Q: How does a binder hold a surface where exposed hydrophobic side chains lie beside loops rich in acidic residues? That is the problem posed by this site on YedF, a sulfurtransferase-like selenium metabolism protein from Clostridia.

The target sequence, possibly one domain of the protein: MDIHDLASKLAPFFASKEEIAGTVLFIQGESLGRGDEELGKILMKSFLTTLAGMDEVPEALLFVNSGVKLVVEGSTVLGPLKILEEKGVYLGSCGTCLDYFKLKDKVVAGEVTNMGNILNYLTKSLKVISL

The starting design, a 94-residue minibinder: SRKARKEALVEIAVEYIAKFFEEYSEEERQRMLSRSSKRFARFMRRMWRAYRESPEAMREEAAKVSLSILIKFMREFLEGLLRLEEDRKRAAAQ

Folding the sequences together gives this model.
């Protein structure tokens, strides 16, 4: 392995500032927005489906409160979430929230994480979009 | 172009990650992954599975990753290689 050659080939990519993904999505509920709950669920599916098809994706999606229901068996958004995960997006769901809803053993997208890791993402990112 | 930059990075990733799988032991590969982020480790395990199939499968797996995230993964890969070389130098000096 010529590690010096690899480093030389990668250097132009490490110097680029326009390629830094610093956006984190903080998803606080299964419904997008306030008001009608059923419309909000439709909007959340549309949002995640559209996001999964984009070239530029966030660094992480962090799920808390009822938002953890999006990552479990039976969720209508598992397809988009799996695509985002394939693109390298970190999917982290609050373990306390999953325990509360009795869903921890039903997570099928991403991983179970804790508030410490969630805060680390929120405080170290360049941009947080709360949903 | 952004597309051309992505394709170039994918080719670098496929070439050098394949060399890594050929030239480093299972113990060394596991040590790299244990020292790295969980999402990088997941990426490398998917690349290993693809490596066992074909170079085209590796290209397809790497191409799924967004450009900005693939850049981060290749930084972790380079840093991991440098650490493994340090380990090898230390072992040779004993």
């Amino acid at each position: 392995m010529d590690i010096h050659d690899l480093a030389s080939k990668l250097a132009p990519f490490f110097a680029s500032k326009e390629e830094i993904a610093g956006t984190v999505l903080f998803i606080q509920g299964e419904s997008l927005g306030r008001g009608d709950e059923e419309l909000g669920k439709i909007l959340m599916k549309s949002f995640l489906t559209t996001l999964a098809g984009m070239d530029e994706v966030p660094e992480a999606l962090l799920f808390v409160n009822s938002g953890v229901k999006l990552v479990v068996e039976g969720s209508t958004v598992l397809g988009p979430l799996k695509i985002l995960e394939e693109k390298g997006v970190y999917l982290g769901s609050c373990g306390t929230c999953l325990d509360y809803f009795k869903l921890k053993d039903k997570v099928v997208a991403g991983e179970v994480t804790n508030m410490g890791n969630i805060l680390n993402y929120l405080t170290k990112s360049l941009k947080v979009i709360s949903l | 172009s952004r597309k051309a930059r992505k394709e170039a990075l994918v080719e670098i990733a496929v070439e050098y990650i394949a060399k890594f799988f050929e030239e480093y032991s299972e113990e060394e590969r596991q040590r790299m992954l244990s020292r790295s982020s969980k999402r990088f480790a997941r990426f490398m395990r998917r690349m290993w599975r693809a490596y066992r199939e074909s170079p085209e499968a590796m290209r397809e797996e790497a191409a799924k990753v967004s450009l900005s995230i693939l850049i981060k993964f290749m930084r972790e890969f380079l840093e991991g290689l440098l650490r493994l070389e340090e380990d090898r130098k230390r072992a040779a000096a004993q």

A: Its first and fifth helices cover the target's Leu6, Leu10, Phe13 and Phe14, while basic side chains reach for the target's glutamates. All structures and binding effects here are computed, and none is measured. Each variant is built on the incumbent, the best design so far, and compared with it.

Q: What does methionine in place of the binder's Lys72 do?

A: The modelled interaction gets weaker. Lysine, on the fifth helix, forms a salt bridge with the target's Glu59 and a hydrogen bond to its Ala21 backbone. Methionine rests against Glu59 but provides neither, which probably explains the loss.

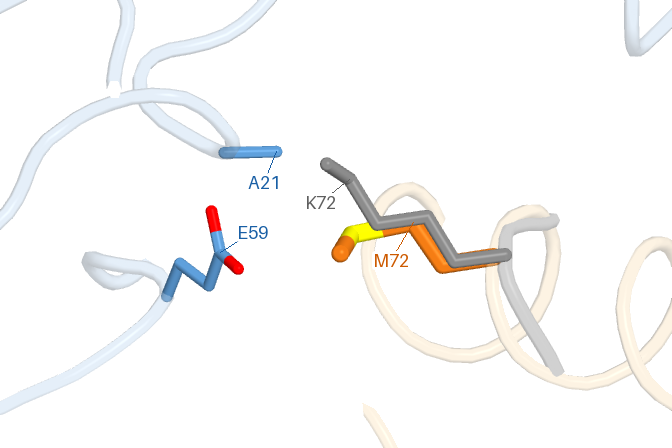
Methionine in place of Lys72 near Ala21 and Glu59, with the old side chain gray, the new one orange and target residues blue. The close-ups each come from a single predicted structure, whose polar contacts are dashed; only those that persist from model to model count as bonds in the text.

Q: And alanine in place of Leu82, further along that helix?

A: The calculation is indifferent. Leucine lies against the target's Ile3, which alanine hardly reaches, while the binder's Arg75 gains a salt bridge to the target's Glu19. The leucine seems dispensable.

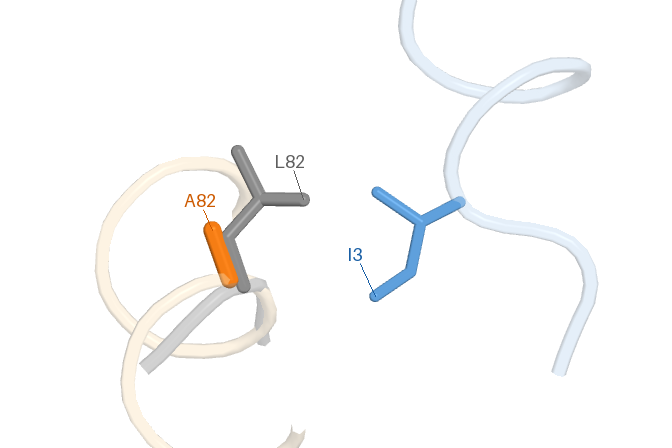
Alanine in place of Leu82, beside the target's Ile3.

Q: What about asparagine in place of Glu15, on the first helix?

A: No real change is predicted. Glutamate only grazes the target's Lys9 and asparagine has no lasting contact, so little appears to be at stake.

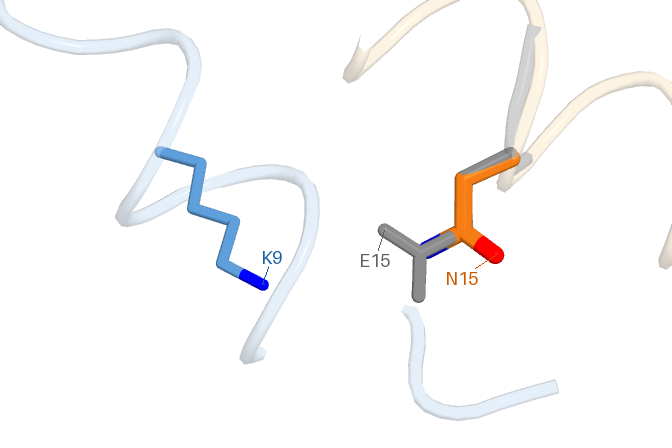
Asparagine in place of Glu15, with the target's Lys9.

Q: How does aspartate in place of Leu82 fare?

A: It brings a predicted gain, and Asp82 is carried forward. The contacts don't explain why: like alanine, aspartate scarcely reaches the target's Ile3, and the binder's Lys72 loses its salt bridge to the target's Glu59.

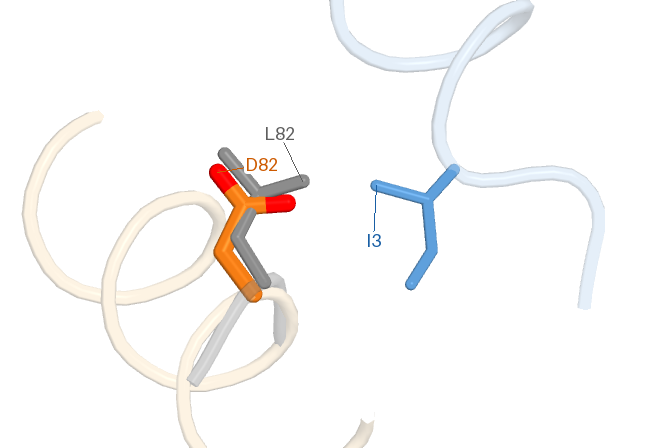
Aspartate in place of Leu82, beside the target's Ile3.

Q: Suppose lysine in place of Glu23 comes with glutamate in place of Arg42?

A: The pair is about level by the score, so the incumbent stays. The binder's position 23 gives up its packing and backbone hydrogen bond with the target's Met1, and position 42 now puts a negative charge near the target's Glu85. New contacts elsewhere, including a hydrogen bond from the binder's Arg5 to the target's Ser16, may compensate.

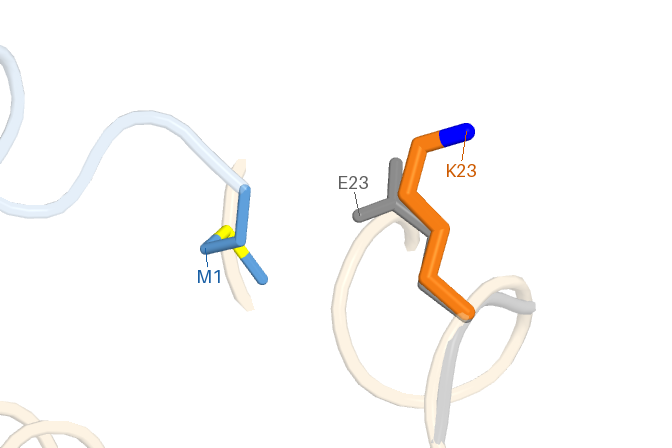
Lysine in place of Glu23, with the target's Met1.

Q: What happens with histidine in place of Arg2?

A: The calculation disfavors it. Arginine, at the start of the first helix, makes a salt bridge with the target's Glu56. Histidine, shorter and mostly neutral, manages only a hydrogen bond, suggesting that the charge matters.

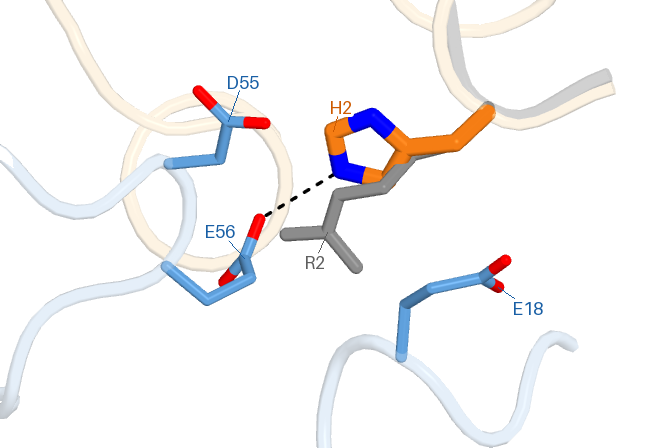
Histidine in place of Arg2, with the target's Glu18, Asp55 and Glu56.

Q: And arginine in place of Leu9?

A: The predicted loss is large. Both side chains lie against the target's Phe13, but arginine brings a charge to a hydrophobic patch, where shedding water is probably costly. The binder's Leu78 also loses contact with the target's Leu10.

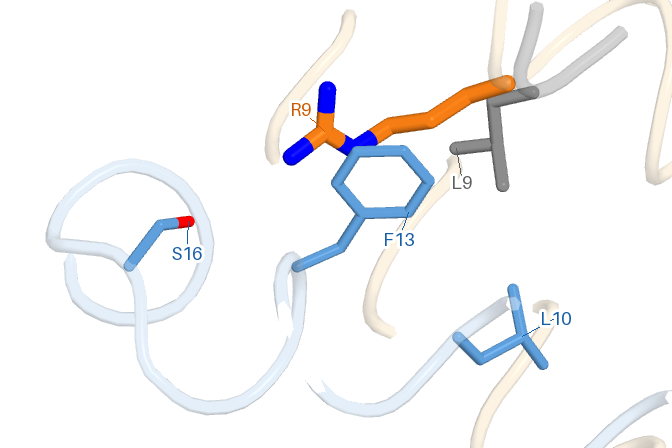
Arginine in place of Leu9, with the target's Leu10, Phe13 and Ser16.

Q: What of lysine in place of both Leu9 and Arg39?

A: This variant is far inferior by the score. Its placement on the target is too uncertain to describe new contacts. In the incumbent, Leu9 covers the target's Phe13, while Arg39, on the third helix, pairs with the target's Glu59 and hydrogen-bonds to the backbone there and at Gly88. Either mutation could be responsible.

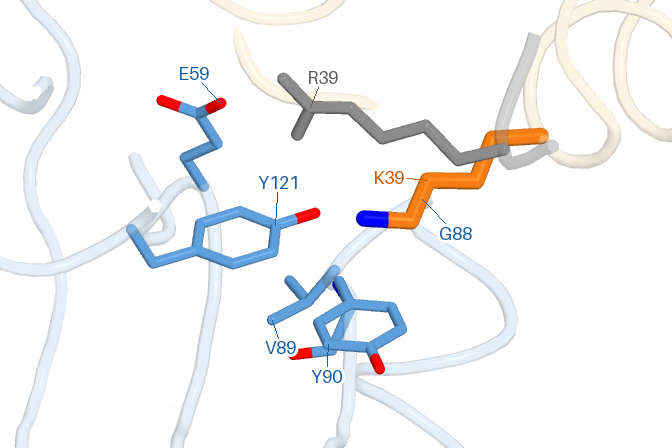
Lysine in place of Arg39, with the target's Glu59, Gly88, Val89 and Tyr90.

Q: How about serine in place of Arg75?

A: The modelled interaction weakens. Arginine stretches from the fifth helix across the target's Phe14 to a salt bridge with its Glu19. Serine keeps only the Phe14 contact, so a long, charged side chain may suit this border between hydrophobic and acidic surface.

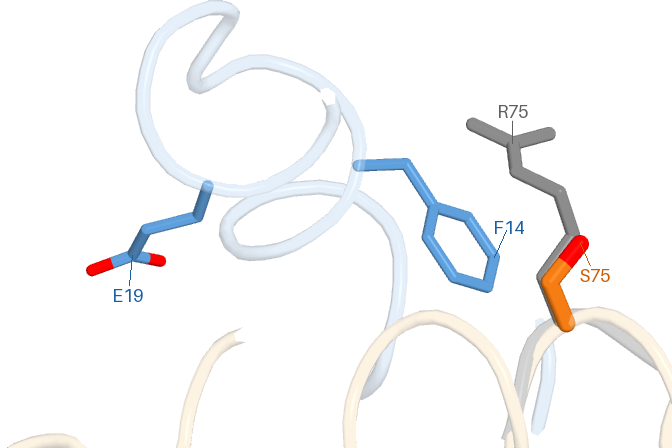
Serine in place of Arg75, with the target's Phe14 and Glu19.

Q: What follows from leucine in place of Ile69 with phenylalanine in place of the binder's Glu85?

A: Together they are strongly disfavored by the calculation. Position 69 shifts from the target's Gly88 and Val89 to its Glu59 and Gly88, while position 85 stays on the target's Ile3. The backbone hydrogen bond between the binder's Ser66 and the target's Lys87 disappears. A disturbed fit along that loop is plausible, though neither mutation is isolated.

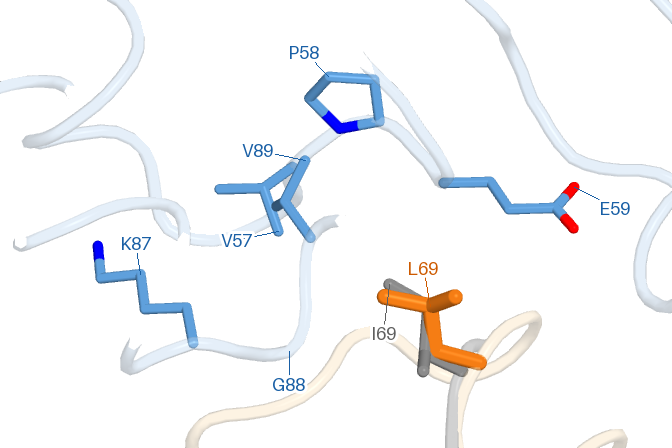
Leucine in place of Ile69, with the target's Glu59, Lys87, Gly88 and Val89.

Q: And tyrosine in place of Leu9?

A: A loss is predicted. Tyrosine keeps the target's Phe13 and also reaches its Leu10, so more contact need not help. The bulky ring or its polar hydroxyl may suit this patch less well than leucine does.

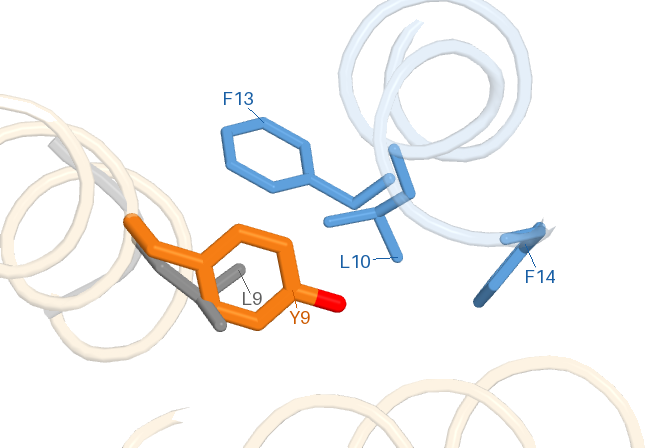
Tyrosine in place of Leu9, with the target's Leu10, Phe13 and Phe14.

Q: What about methionine in place of Ile12, plus isoleucine in place of Leu81?

A: The modelled interaction is essentially unchanged, and neither is kept. Methionine extends the contact from the target's Lys9 to its Leu6 and Leu10, while isoleucine meets the target's Met1 and Ile3 as leucine does. Both swaps preserve hydrophobic character, perhaps why the pair is tolerated.

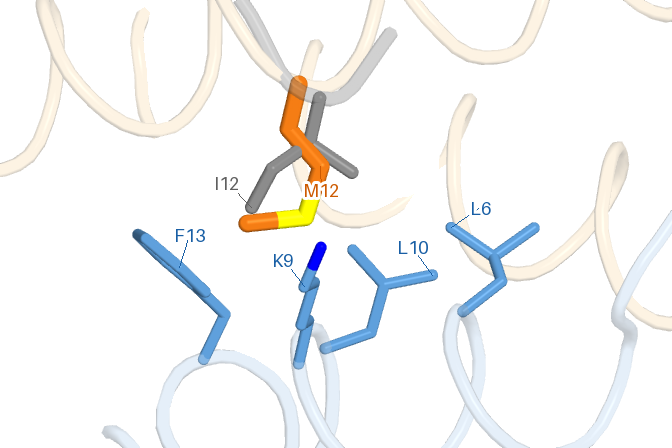
Methionine in place of Ile12, with the target's Leu6, Lys9, Leu10 and Phe13.

Q: How do methionine in place of Val65 and arginine in place of Lys72 fare?

A: The modelled interaction gets much weaker. Methionine, in a binder loop, adds the target's Gly88 to valine's contact with Lys87, while the binder's Phe73 loses Gly88. Arginine trades the incumbent's hydrogen bond to the target's Glu19 backbone for one to Ala21, and pairs with its Glu59. Crowding around Gly88 is possible, but the two effects cannot be separated.

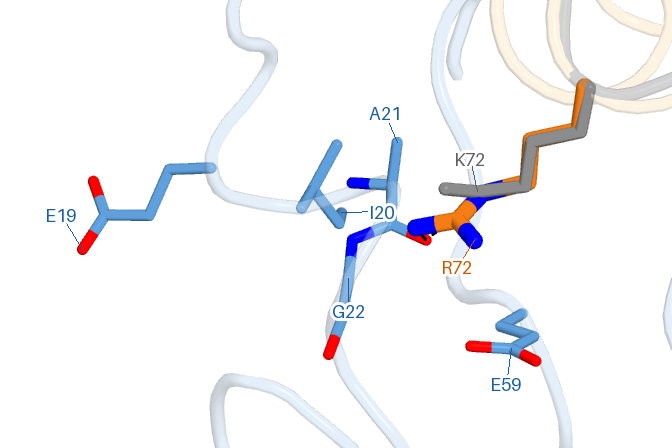
Arginine in place of Lys72, with the target's Glu19, Ala21 and Glu59.

Q: And isoleucine in place of Leu9, with alanine in place of Glu15?

A: Neither gain nor loss is predicted, so the incumbent stands. Isoleucine touches the target's Leu10 as well as Phe13, and alanine gives up only a glancing contact with the target's Lys9. This fits a preference for a medium-sized aliphatic residue at the binder's position 9.

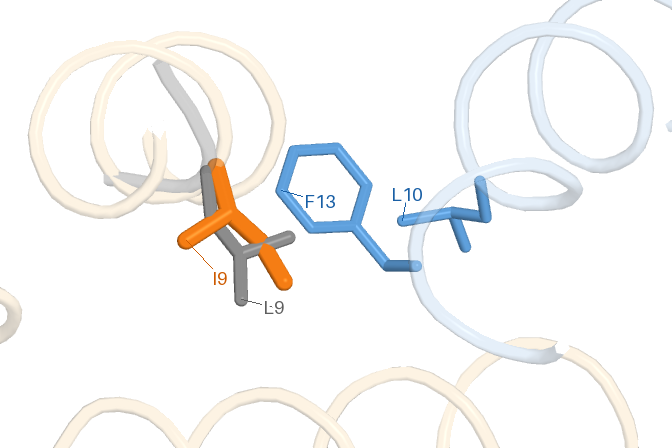
Isoleucine in place of Leu9, with the target's Leu10 and Phe13.

Q: What does histidine in place of Lys72 do?

A: It is inferior by the score. Lysine's hydrogen bond to the target's Glu19 backbone goes, and histidine just brushes its Ala21. Like methionine, it lacks a charged tip on a flexible chain, which these loops seem to favor.

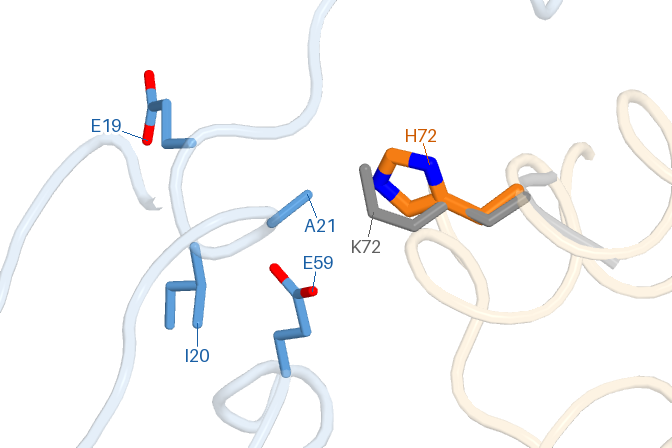
Histidine in place of Lys72, with the target's Glu19, Ala21 and Glu59.

Q: What about glutamine in place of Lys64, on the fourth helix?

A: The result is a predicted loss. Both side chains only skim the target's Glu86 and Lys87, so direct contacts explain little. Losing a positive charge near Glu86 may matter, as may the binder's Phe73 leaving the target's Gly88.

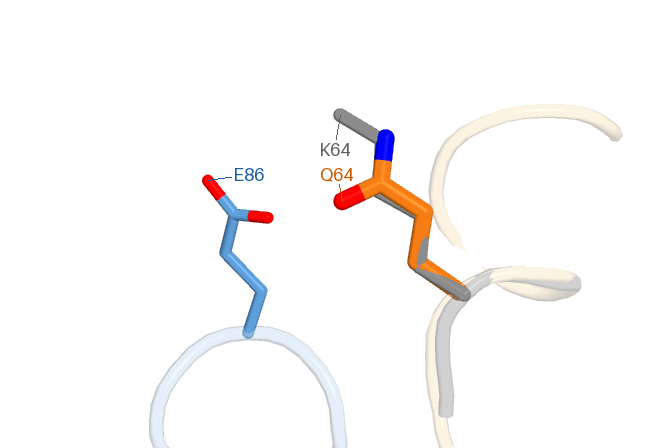
Glutamine in place of Lys64, with the target's Glu86.

Q: Suppose valine in place of Tyr24 accompanies phenylalanine in place of Arg75?

A: The calculation disfavors the pair. Valine drops tyrosine's contact with the target's Met1. Phenylalanine spreads over the target's Leu10, Phe13 and Phe14 but gives up the salt bridge to its Glu19. The extra hydrophobic contact apparently fails to offset the combined losses.

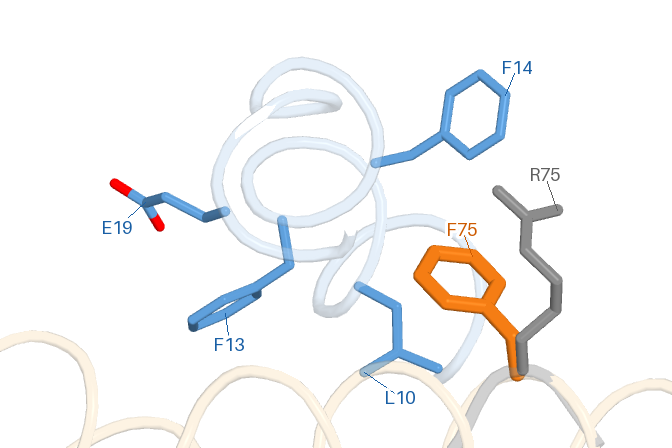
Phenylalanine in place of Arg75, with the target's Leu10, Phe13, Phe14 and Glu19.

Q: What of methionine in place of Tyr16 and tyrosine in place of Lys38?

A: The modelled interaction gets stronger, and both join Asp82 in the incumbent. The binder's Tyr16 touches the target's Met1, Leu6 and Lys9 and hydrogen-bonds to its Asp5 and Lys9. Methionine instead settles among the target's Ile3, Leu6, Ala7 and Leu10, a good match for a flexible nonpolar chain.

On the third helix, Tyr38 exchanges lysine's salt bridge with the target's Glu111 for packing against Tyr90, Gly110 and Glu111, plus a hydrogen bond to the Gly110 backbone. Closer packing at either site could explain the gain, but neither mutation appears alone.

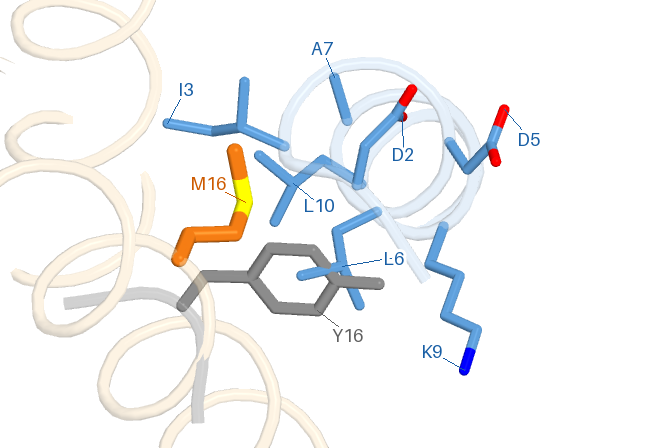
Methionine in place of Tyr16, with the target's Ile3, Leu6, Ala7 and Leu10.

Q: And isoleucine in place of Arg75, with arginine in place of Leu81?

A: This combination is inferior by the score. Position 75 still meets the target's Phe14 and position 81 its Ile3, though the binder's Phe77 loses Ile3. A charge beside that hydrophobic residue may be costly, but the replacement of Arg75 could equally contribute.

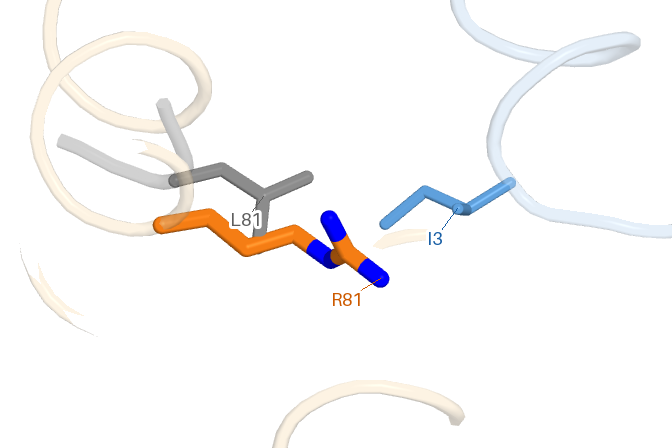
Arginine in place of Leu81, beside the target's Ile3.

Q: Which design is best overall?

A: The one carrying Met16, Tyr38 and Asp82. It is superior to the start by the score, and its interface is predicted with confidence.

Its sequence: SRKARKEALVEIAVEMIAKFFEEYSEEERQRMLSRSSYRFARFMRRMWRAYRESPEAMREEAAKVSLSILIKFMREFLEGLDRLEEDRKRAAAQ

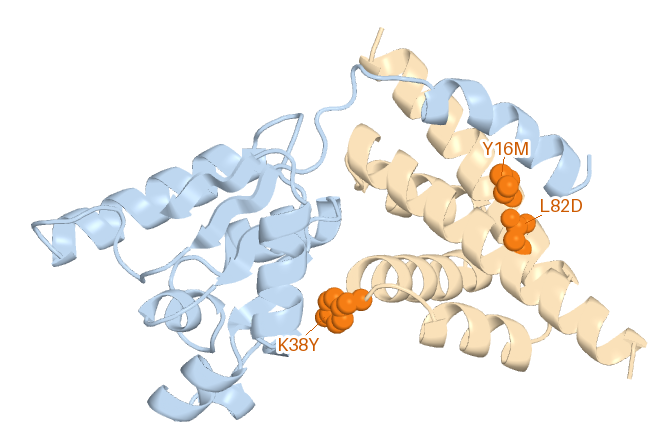
The final complex, with the target pale blue, the binder pale orange and the side chains that differ from the start as orange spheres.

Q: What does this target want from a binder?

A: The predictions favor nonpolar cover for the target's helix from Ile3 to Phe14, supplied by the binder's Leu9, Ile12, Met16, Ile71, Met74, Phe77, Leu78 and Leu81. Position 9 does best with a medium-sized aliphatic side chain. Met16 is favored together with Tyr38, which lies on the target's Tyr90 and Gly110.

Around the edge, they favor keeping the binder's basic residues: Arg2 by the target's Glu56, Arg39 and Lys72 by its Glu59, Arg75 over its Phe14, and Lys64. The binder's Val65, Ser66 and Ile69 follow the target from Lys87 to Val89, and paired mutations involving that stretch bring large predicted losses. Aspartate is favored at the binder's position 82, for unclear reasons.

The calculations argue against charge or a bulky ring at position 9, against neutral replacements at positions 2, 64, 72 and 75, and against assuming that more contacts make a better design.